# Mutating a minibinder against a bacterial Amphi-Trp domain-containing protein

Target sequence: MDREIVKRIVDEAREDESNLVVWDKRDTFTVEPKAEVSVEDEYLRVKMEDGKATVYVEYDAIYKLVVEKDRSSRPGTRAGFGATRG

Starting binder, 84 residues: SEEELEDRIIDALTAAVMRLIEAGEDEAALALLRSIGRNAPEFAYDVARDTHKLLQSGKYRGKYRGSPVKFAVAELQTEFAAQQ

In silico complex, binder last:
């Protein structure tokens, strides 16, 4: 994938506080809004698990990026069980 | 509270899916997720997302890196996110 396209999609996900699902041929993972993300010259760098894991993905290996609204509101605002909410 | 009960339900369902995955029962785990999507759609996204988050984290990260079940869970996560 082109770096400028990746950068625009990453920026969109961060501005919207959305999850970013990354797909390459070797793995898939979700980047949470709180995760530190850097769009470097040759790769995307993501710090996950509160910095305990750093993932590097070359742009050429990425074939799909999905921006997902987190439909779950944890805690406090989840739609669900209550009759008036459901 | 109702929020605590919902969180406990989601955690129990996620644990059930993870137990099947850990046992190597990948098709049963995916069938459970699909059944949740049909019969309890209000929890489906949360269960799929929490399952995927577990598979990318801690002791599971290396074991399930690039596994077919992890890809299938991620597909269901995106499918459930698109539902109302």

The site on this Amphi-Trp domain-containing protein spans strands and adjoining loops. Binder helices 3 and 5 cover target strand residues W23, D27 to T30 and E68. Helix 3 also meets target E32 and D70, and joins helix 1 in pairing with target R74.

All structures and binding effects here are computed, from scores given to modelled interfaces, rather than measured.

## D11W/Y45V/E75S

Binder D11 forms a salt bridge with target R74, and binder E75 rests on target W23. Binder Y45 hydrogen-bonds to target N19 and lies against target D70 and R71. With all three replaced, predicted affinity is far lower. No reliable binding arrangement emerges, so the loss cannot be traced to one mutation.

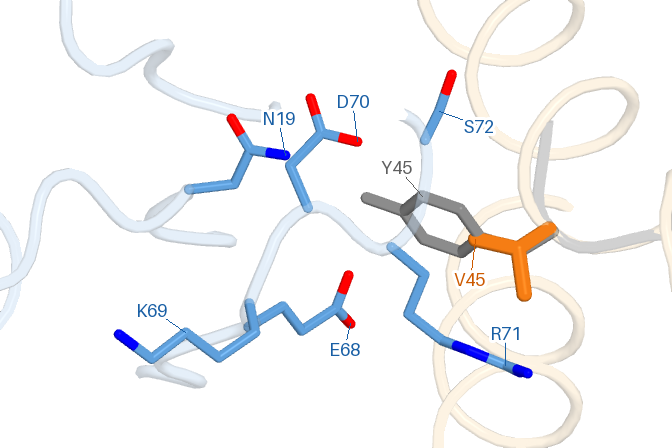
Y45V overlaid on the earlier pose, with the old side chain gray, the new one orange, and target residues including N19, D70 and R71 blue. Only one of the repeated predictions is pictured each time, with dashes for its possible hydrogen bonds; some don't hold up in repeat predictions, and the text doesn't count them.

## H52F

Binder H52 touches target T28 and F29 and hydrogen-bonds to target T30. Phenylalanine is expected to reduce affinity greatly, and the binder's placement becomes uncertain. Its ring cannot make histidine's hydrogen bond, a plausible cause.

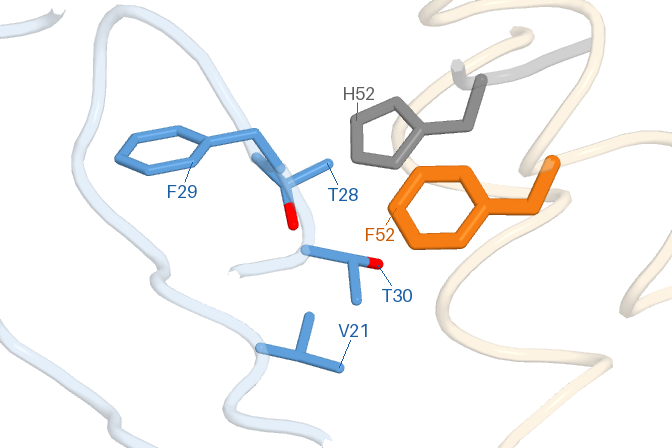
H52F beside target T28, F29 and T30.

## Q56V

Binder Q56 lies against target F29 and hydrogen-bonds to the target's T30 backbone. Predicted affinity decreases sharply with valine, leaving no dependable pose. Valine is short, nonpolar and less suited to a helix, any of which may matter.

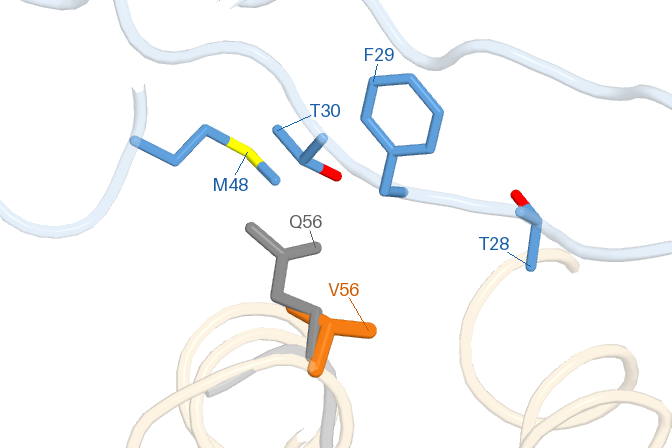
Q56V on the earlier pose, near target F29 and T30.

## Y45L/S57H/F71K

This candidate replaces binder Y45, beside target N19, D70 and R71; binder S57, against target E49; and binder F71, against target W23, D27 and T28. It is far inferior by the score and cannot be placed reliably. Losing both aromatic rings may cost too much packing.

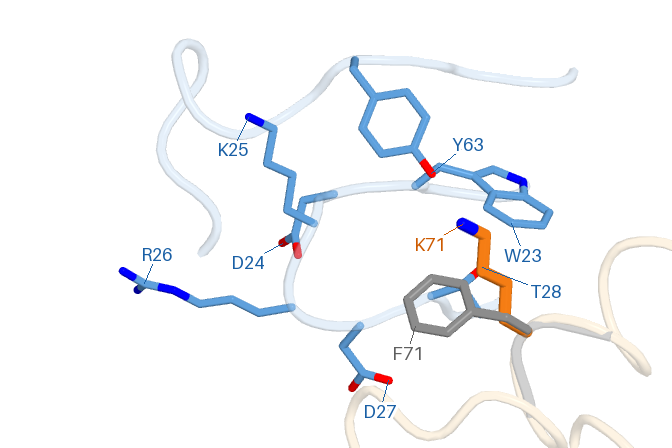
F71K on the earlier pose, near target W23, D27 and T28.

## Q56K/K70R

Binder Q56 contacts target F29 and T30, while binder K70 pairs with target D27 and bonds to the target's T28 backbone. Predicted affinity is much lower, with the pose unresolved. Arginine preserves the charge at 70, so disturbed backbone hydrogen bonding at either position is one possible explanation.

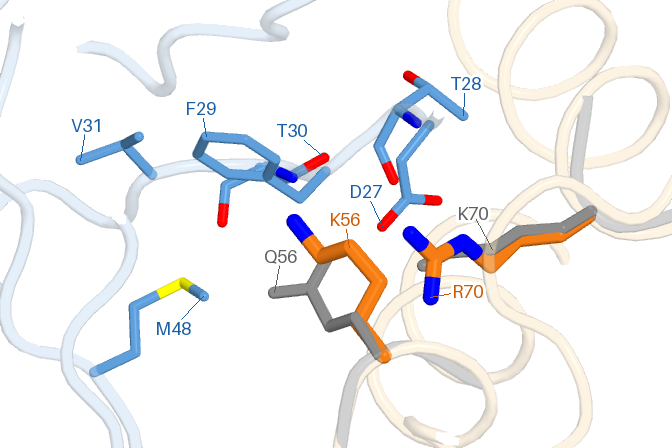
Q56K/K70R on the earlier pose, along target D27 to V31.

## Q77D

Binder Q77, in helix 5, hydrogen-bonds to target T30 and E68. With aspartate, predicted affinity increases, and this candidate replaces the starting design as the running best.

The local contacts do not explain the gain: D77 sits near the like charge of target E68, and binder T78 loses its bond to that glutamate. Elsewhere, binder Y45 and K53 gain contact with target E68 and T30, respectively.

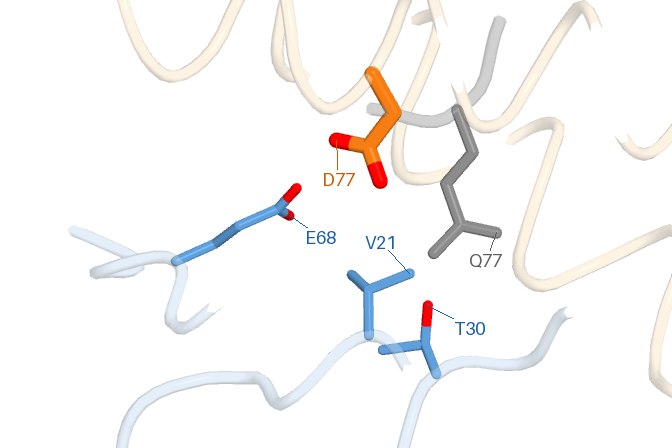
Q77D beside target V21, T30 and E68.

## D7Y/R49N/D77N

In the running best, binder D7 touches target R78, binder R49 pairs with target D70, and binder D77 neighbors target E68. The combination is expected to reduce affinity severely and yields no trustworthy pose. Losing the R49 salt bridge may outweigh any relief of repulsion at 77.

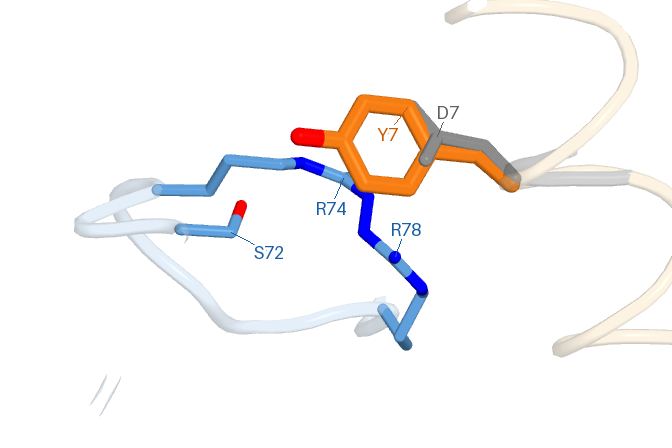
D7Y on the earlier pose, near target S72, R74 and R78.

## D77M

Methionine replaces binder D77, removing the negative charge beside target E68. Predicted affinity is lower, so aspartate stays. M77 reaches target V21, but binder H52 loses a hydrogen bond to the target's T28 backbone, which may offset the hydrophobic contact.

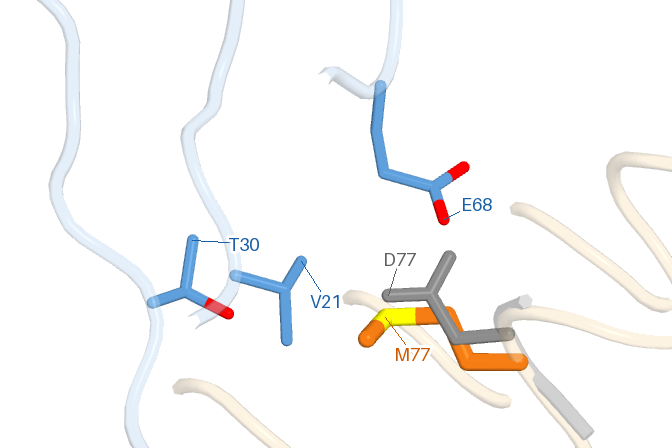
D77M beside target V21, T30 and E68.

## R61Q/K70R/F71L

Binder R61 and K70 form salt bridges with target D50 and D27, respectively, and binder F71 covers target W23 and R26 to T28. The candidate is greatly inferior by the score, and its docking is uncertain. K70R appears in a second losing combination, but is not isolated.

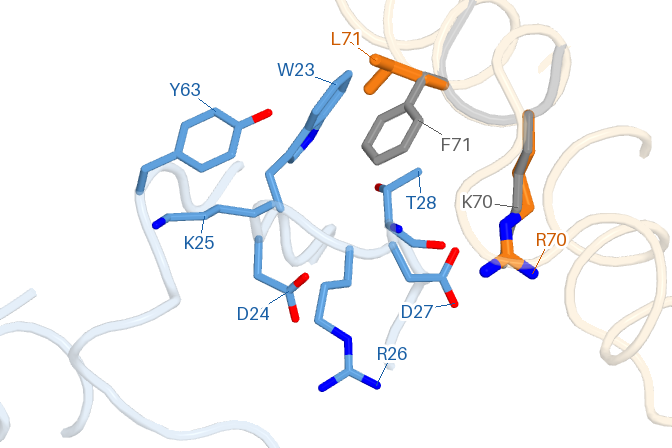
K70R/F71L on the earlier pose, near target W23, D27 and T28.

## F71R/D77M

Arginine replaces binder F71, the ring against target W23 and R26 to T28, while methionine again replaces binder D77 near target E68. Predicted affinity is higher, and both mutations carry forward.

Binder R71 hydrogen-bonds to the target backbone at D24 and K25, and to target T28 and Y63. M77 rests against target V21 and E68. Since D77M alone scores worse, F71R accounts for the turnaround, probably because its guanidinium group satisfies acceptors that phenylalanine cannot.

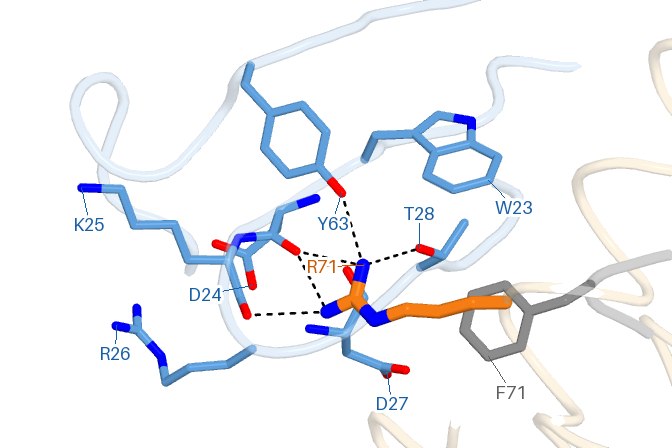
F71R among target D24, K25, T28 and Y63.

## E6K/E42K/A81D

Binder E6 pairs with target R74, binder E42 has no consistent partner, and binder A81 touches target E68. Predicted affinity decreases steeply, with no clear binding mode. Repulsion is plausible, as K6 would face a target arginine and D81 a target glutamate.

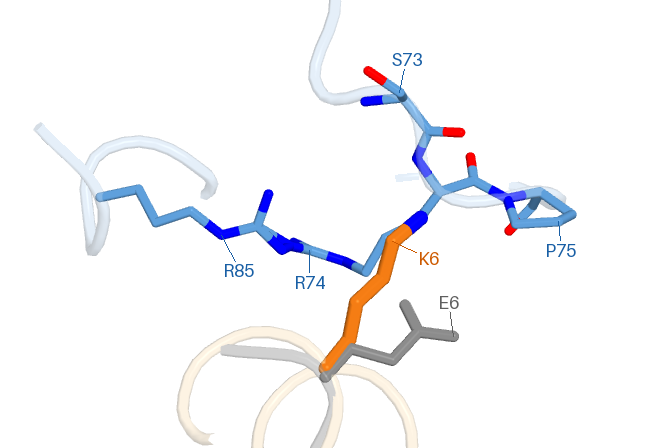
E6K on the earlier pose, near target R74 and R85.

## I10D

Binder I10, in helix 1, leans on target R85. Aspartate is expected to reduce affinity. It keeps no lasting target contact despite its complementary charge, suggesting that nonpolar packing is more useful here.

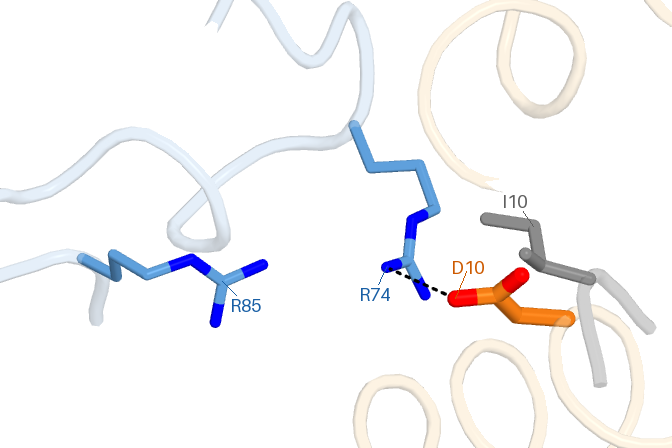
I10D near target R74 and R85.

## D7E

Binder D7 forms salt bridges with target R74 and R85. With glutamate, predicted affinity is far lower. The new side chain holds neither partner; because the charge is unchanged, the extra methylene probably spoils the geometry.

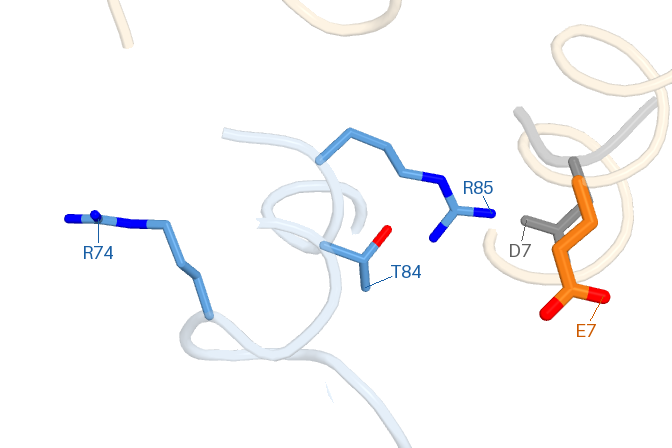
D7E near target R74, T84 and R85.

## Y45D/S57H/Q84Y

Binder Y45 bonds to target E68 and lies against target D70. Binder S57 only grazes target E49, and binder Q84 has no regular partner. The candidate is far inferior by the score, with an ill-defined pose. D45 would put an acid beside the target's acids, a likely but unisolated cause.

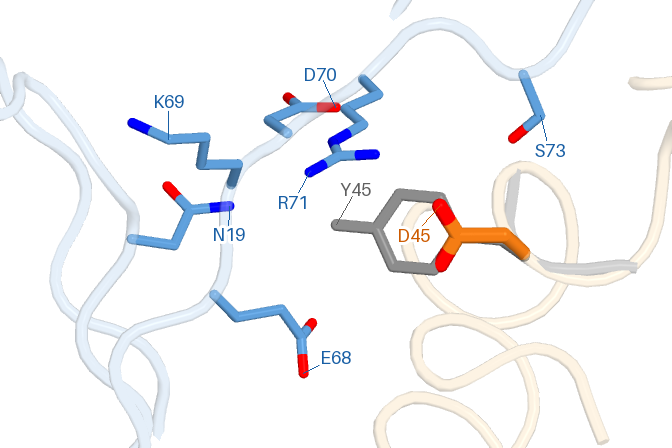
Y45D on the earlier pose, near target E68 and D70.

## N39E/K53R/E75R

Binder N39 makes no persistent contact, binder K53 pairs with target E32, and binder E75 rests on target W23. Together the mutations are expected to enhance affinity, and all join the running best.

R53 keeps the salt bridge, R75 only brushes target W23, and E39 remains unengaged. Binder I10, D46 and R71 gain contacts with target R74, S72 and W23, respectively. These may contribute, but no single mutation can be credited.

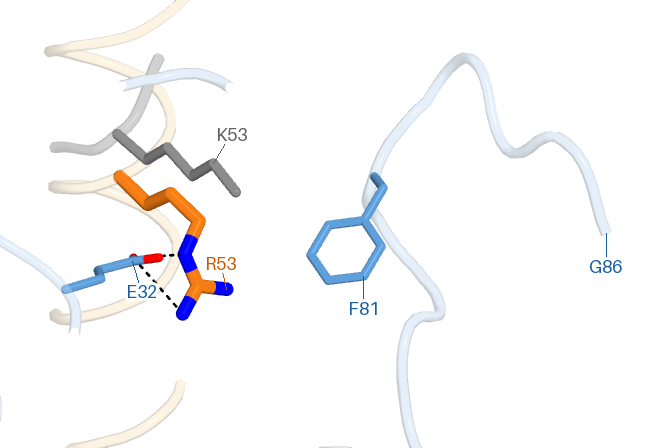
K53R with target E32, F81 and G86.

## D7H/R49Y/H52K

Binder D7 pairs with target R74, binder R49 engages target D70 and S72, and binder H52 bonds to target T28 and T30. Predicted affinity decreases greatly, and the complex is not reliably modelled. Disrupting several polar anchors at once probably explains it.

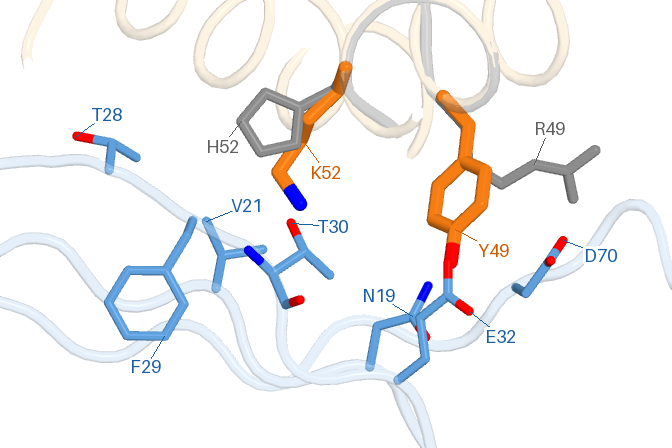
R49Y/H52K on the earlier pose, near target T28, T30 and D70.

## D46E/R49Q/D50Q

Binder D46 bonds to target S72, while binder R49 and D50 pair with target D70 and R74, respectively. Predicted affinity is much lower, and the placement is doubtful. Neutral glutamines cannot preserve those salt bridges, though lengthening D46 may also matter.

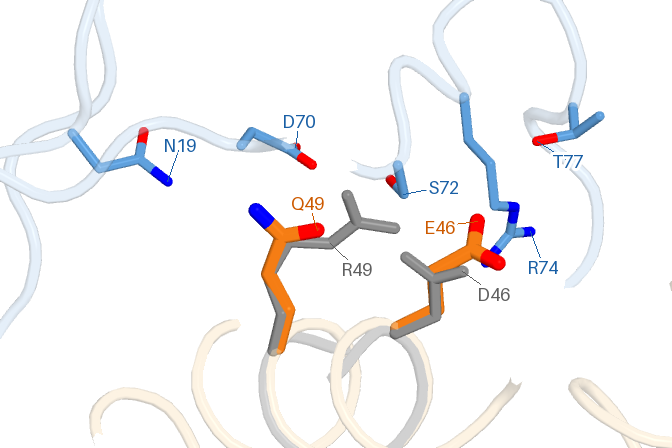
D46E/R49Q on the earlier pose, near target D70, S72 and R74.

## K70Y

Binder K70 pairs with target D27 and bonds to the target's T28 backbone. Tyrosine is expected to reduce affinity sharply and gives no settled pose. A bulky, neutral ring probably cannot stand in for lysine's flexible, charged tip.

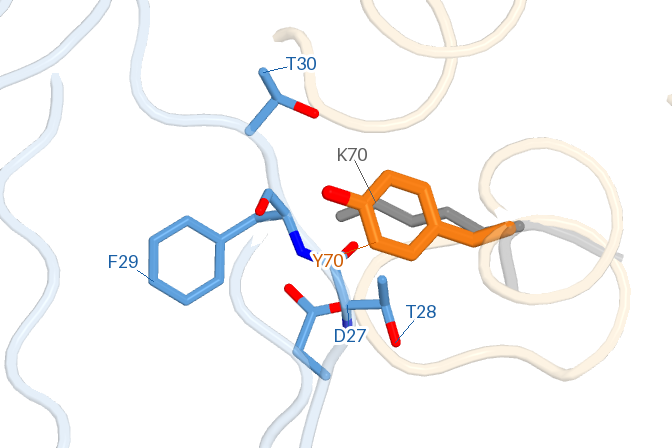
K70Y on the earlier pose, beside target D27 and T28.

## K70F/T78S

Binder K70 holds target D27 and T28, and binder T78 hydrogen-bonds to target E68. Replacing both is far inferior by the score. F70 scarcely reaches target T28, S78 meets target W23, and the binder shifts, with its D7 and I10 trading target R74 for target R71. This fits the loss of a lysine anchor, although T78S may contribute.

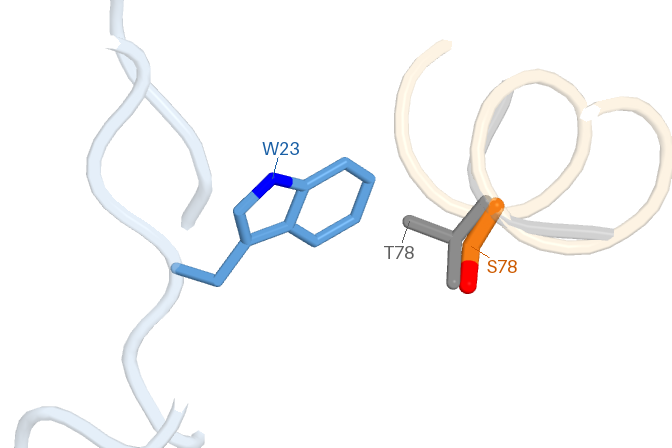
T78S beside target W23, with the old binder overlaid on the new pose.

## Q77M/F71R/N39E/K53R/E75R

The overall best carries these mutations, reaching M77 by way of aspartate. Its predicted affinity is far higher than the starting design's, and its interface is modelled with confidence.

Final sequence: SEEELEDRIIDALTAAVMRLIEAGEDEAALALLRSIGREAPEFAYDVARDTHRLLQSGKYRGKYRGSPVKRAVARLMTEFAAQQ

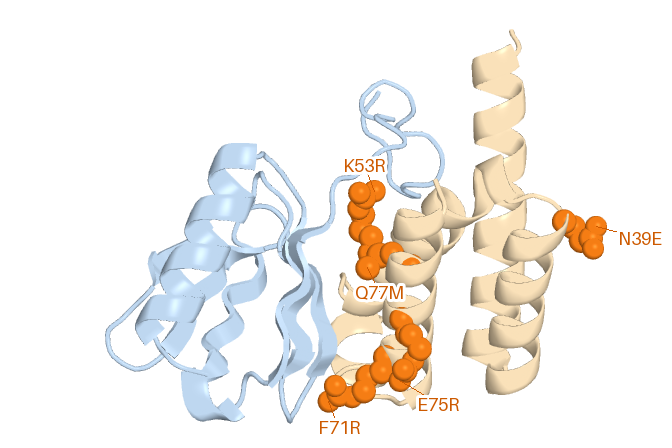
The final complex, with the target pale blue, the binder pale orange and side chains that differ from the start as orange spheres.

The predictions favor polar side chains along the target's D27 to T30 strand: histidine at binder 52, glutamine at 56 and lysine at 70. Single replacements of these with aromatic or nonpolar residues are very costly. With M77 present, they prefer arginine to phenylalanine at binder 71, where it bonds to the target backbone. Position 77 is less clear, since aspartate outscores both glutamine and methionine when binder 71 is phenylalanine.

Toward the target's loops, the predictions favor a short acid at binder 7 and a hydrophobic residue at 10, both facing target R74. Binder Y45, R49, D50 and a positive residue at 53 also look worth keeping, though they change only in combinations. The modelled results argue against lengthening binder D7, giving up hydrogen bonds to the target backbone and, more tentatively, placing acids at binder 45 or 81, beside target E68 and D70.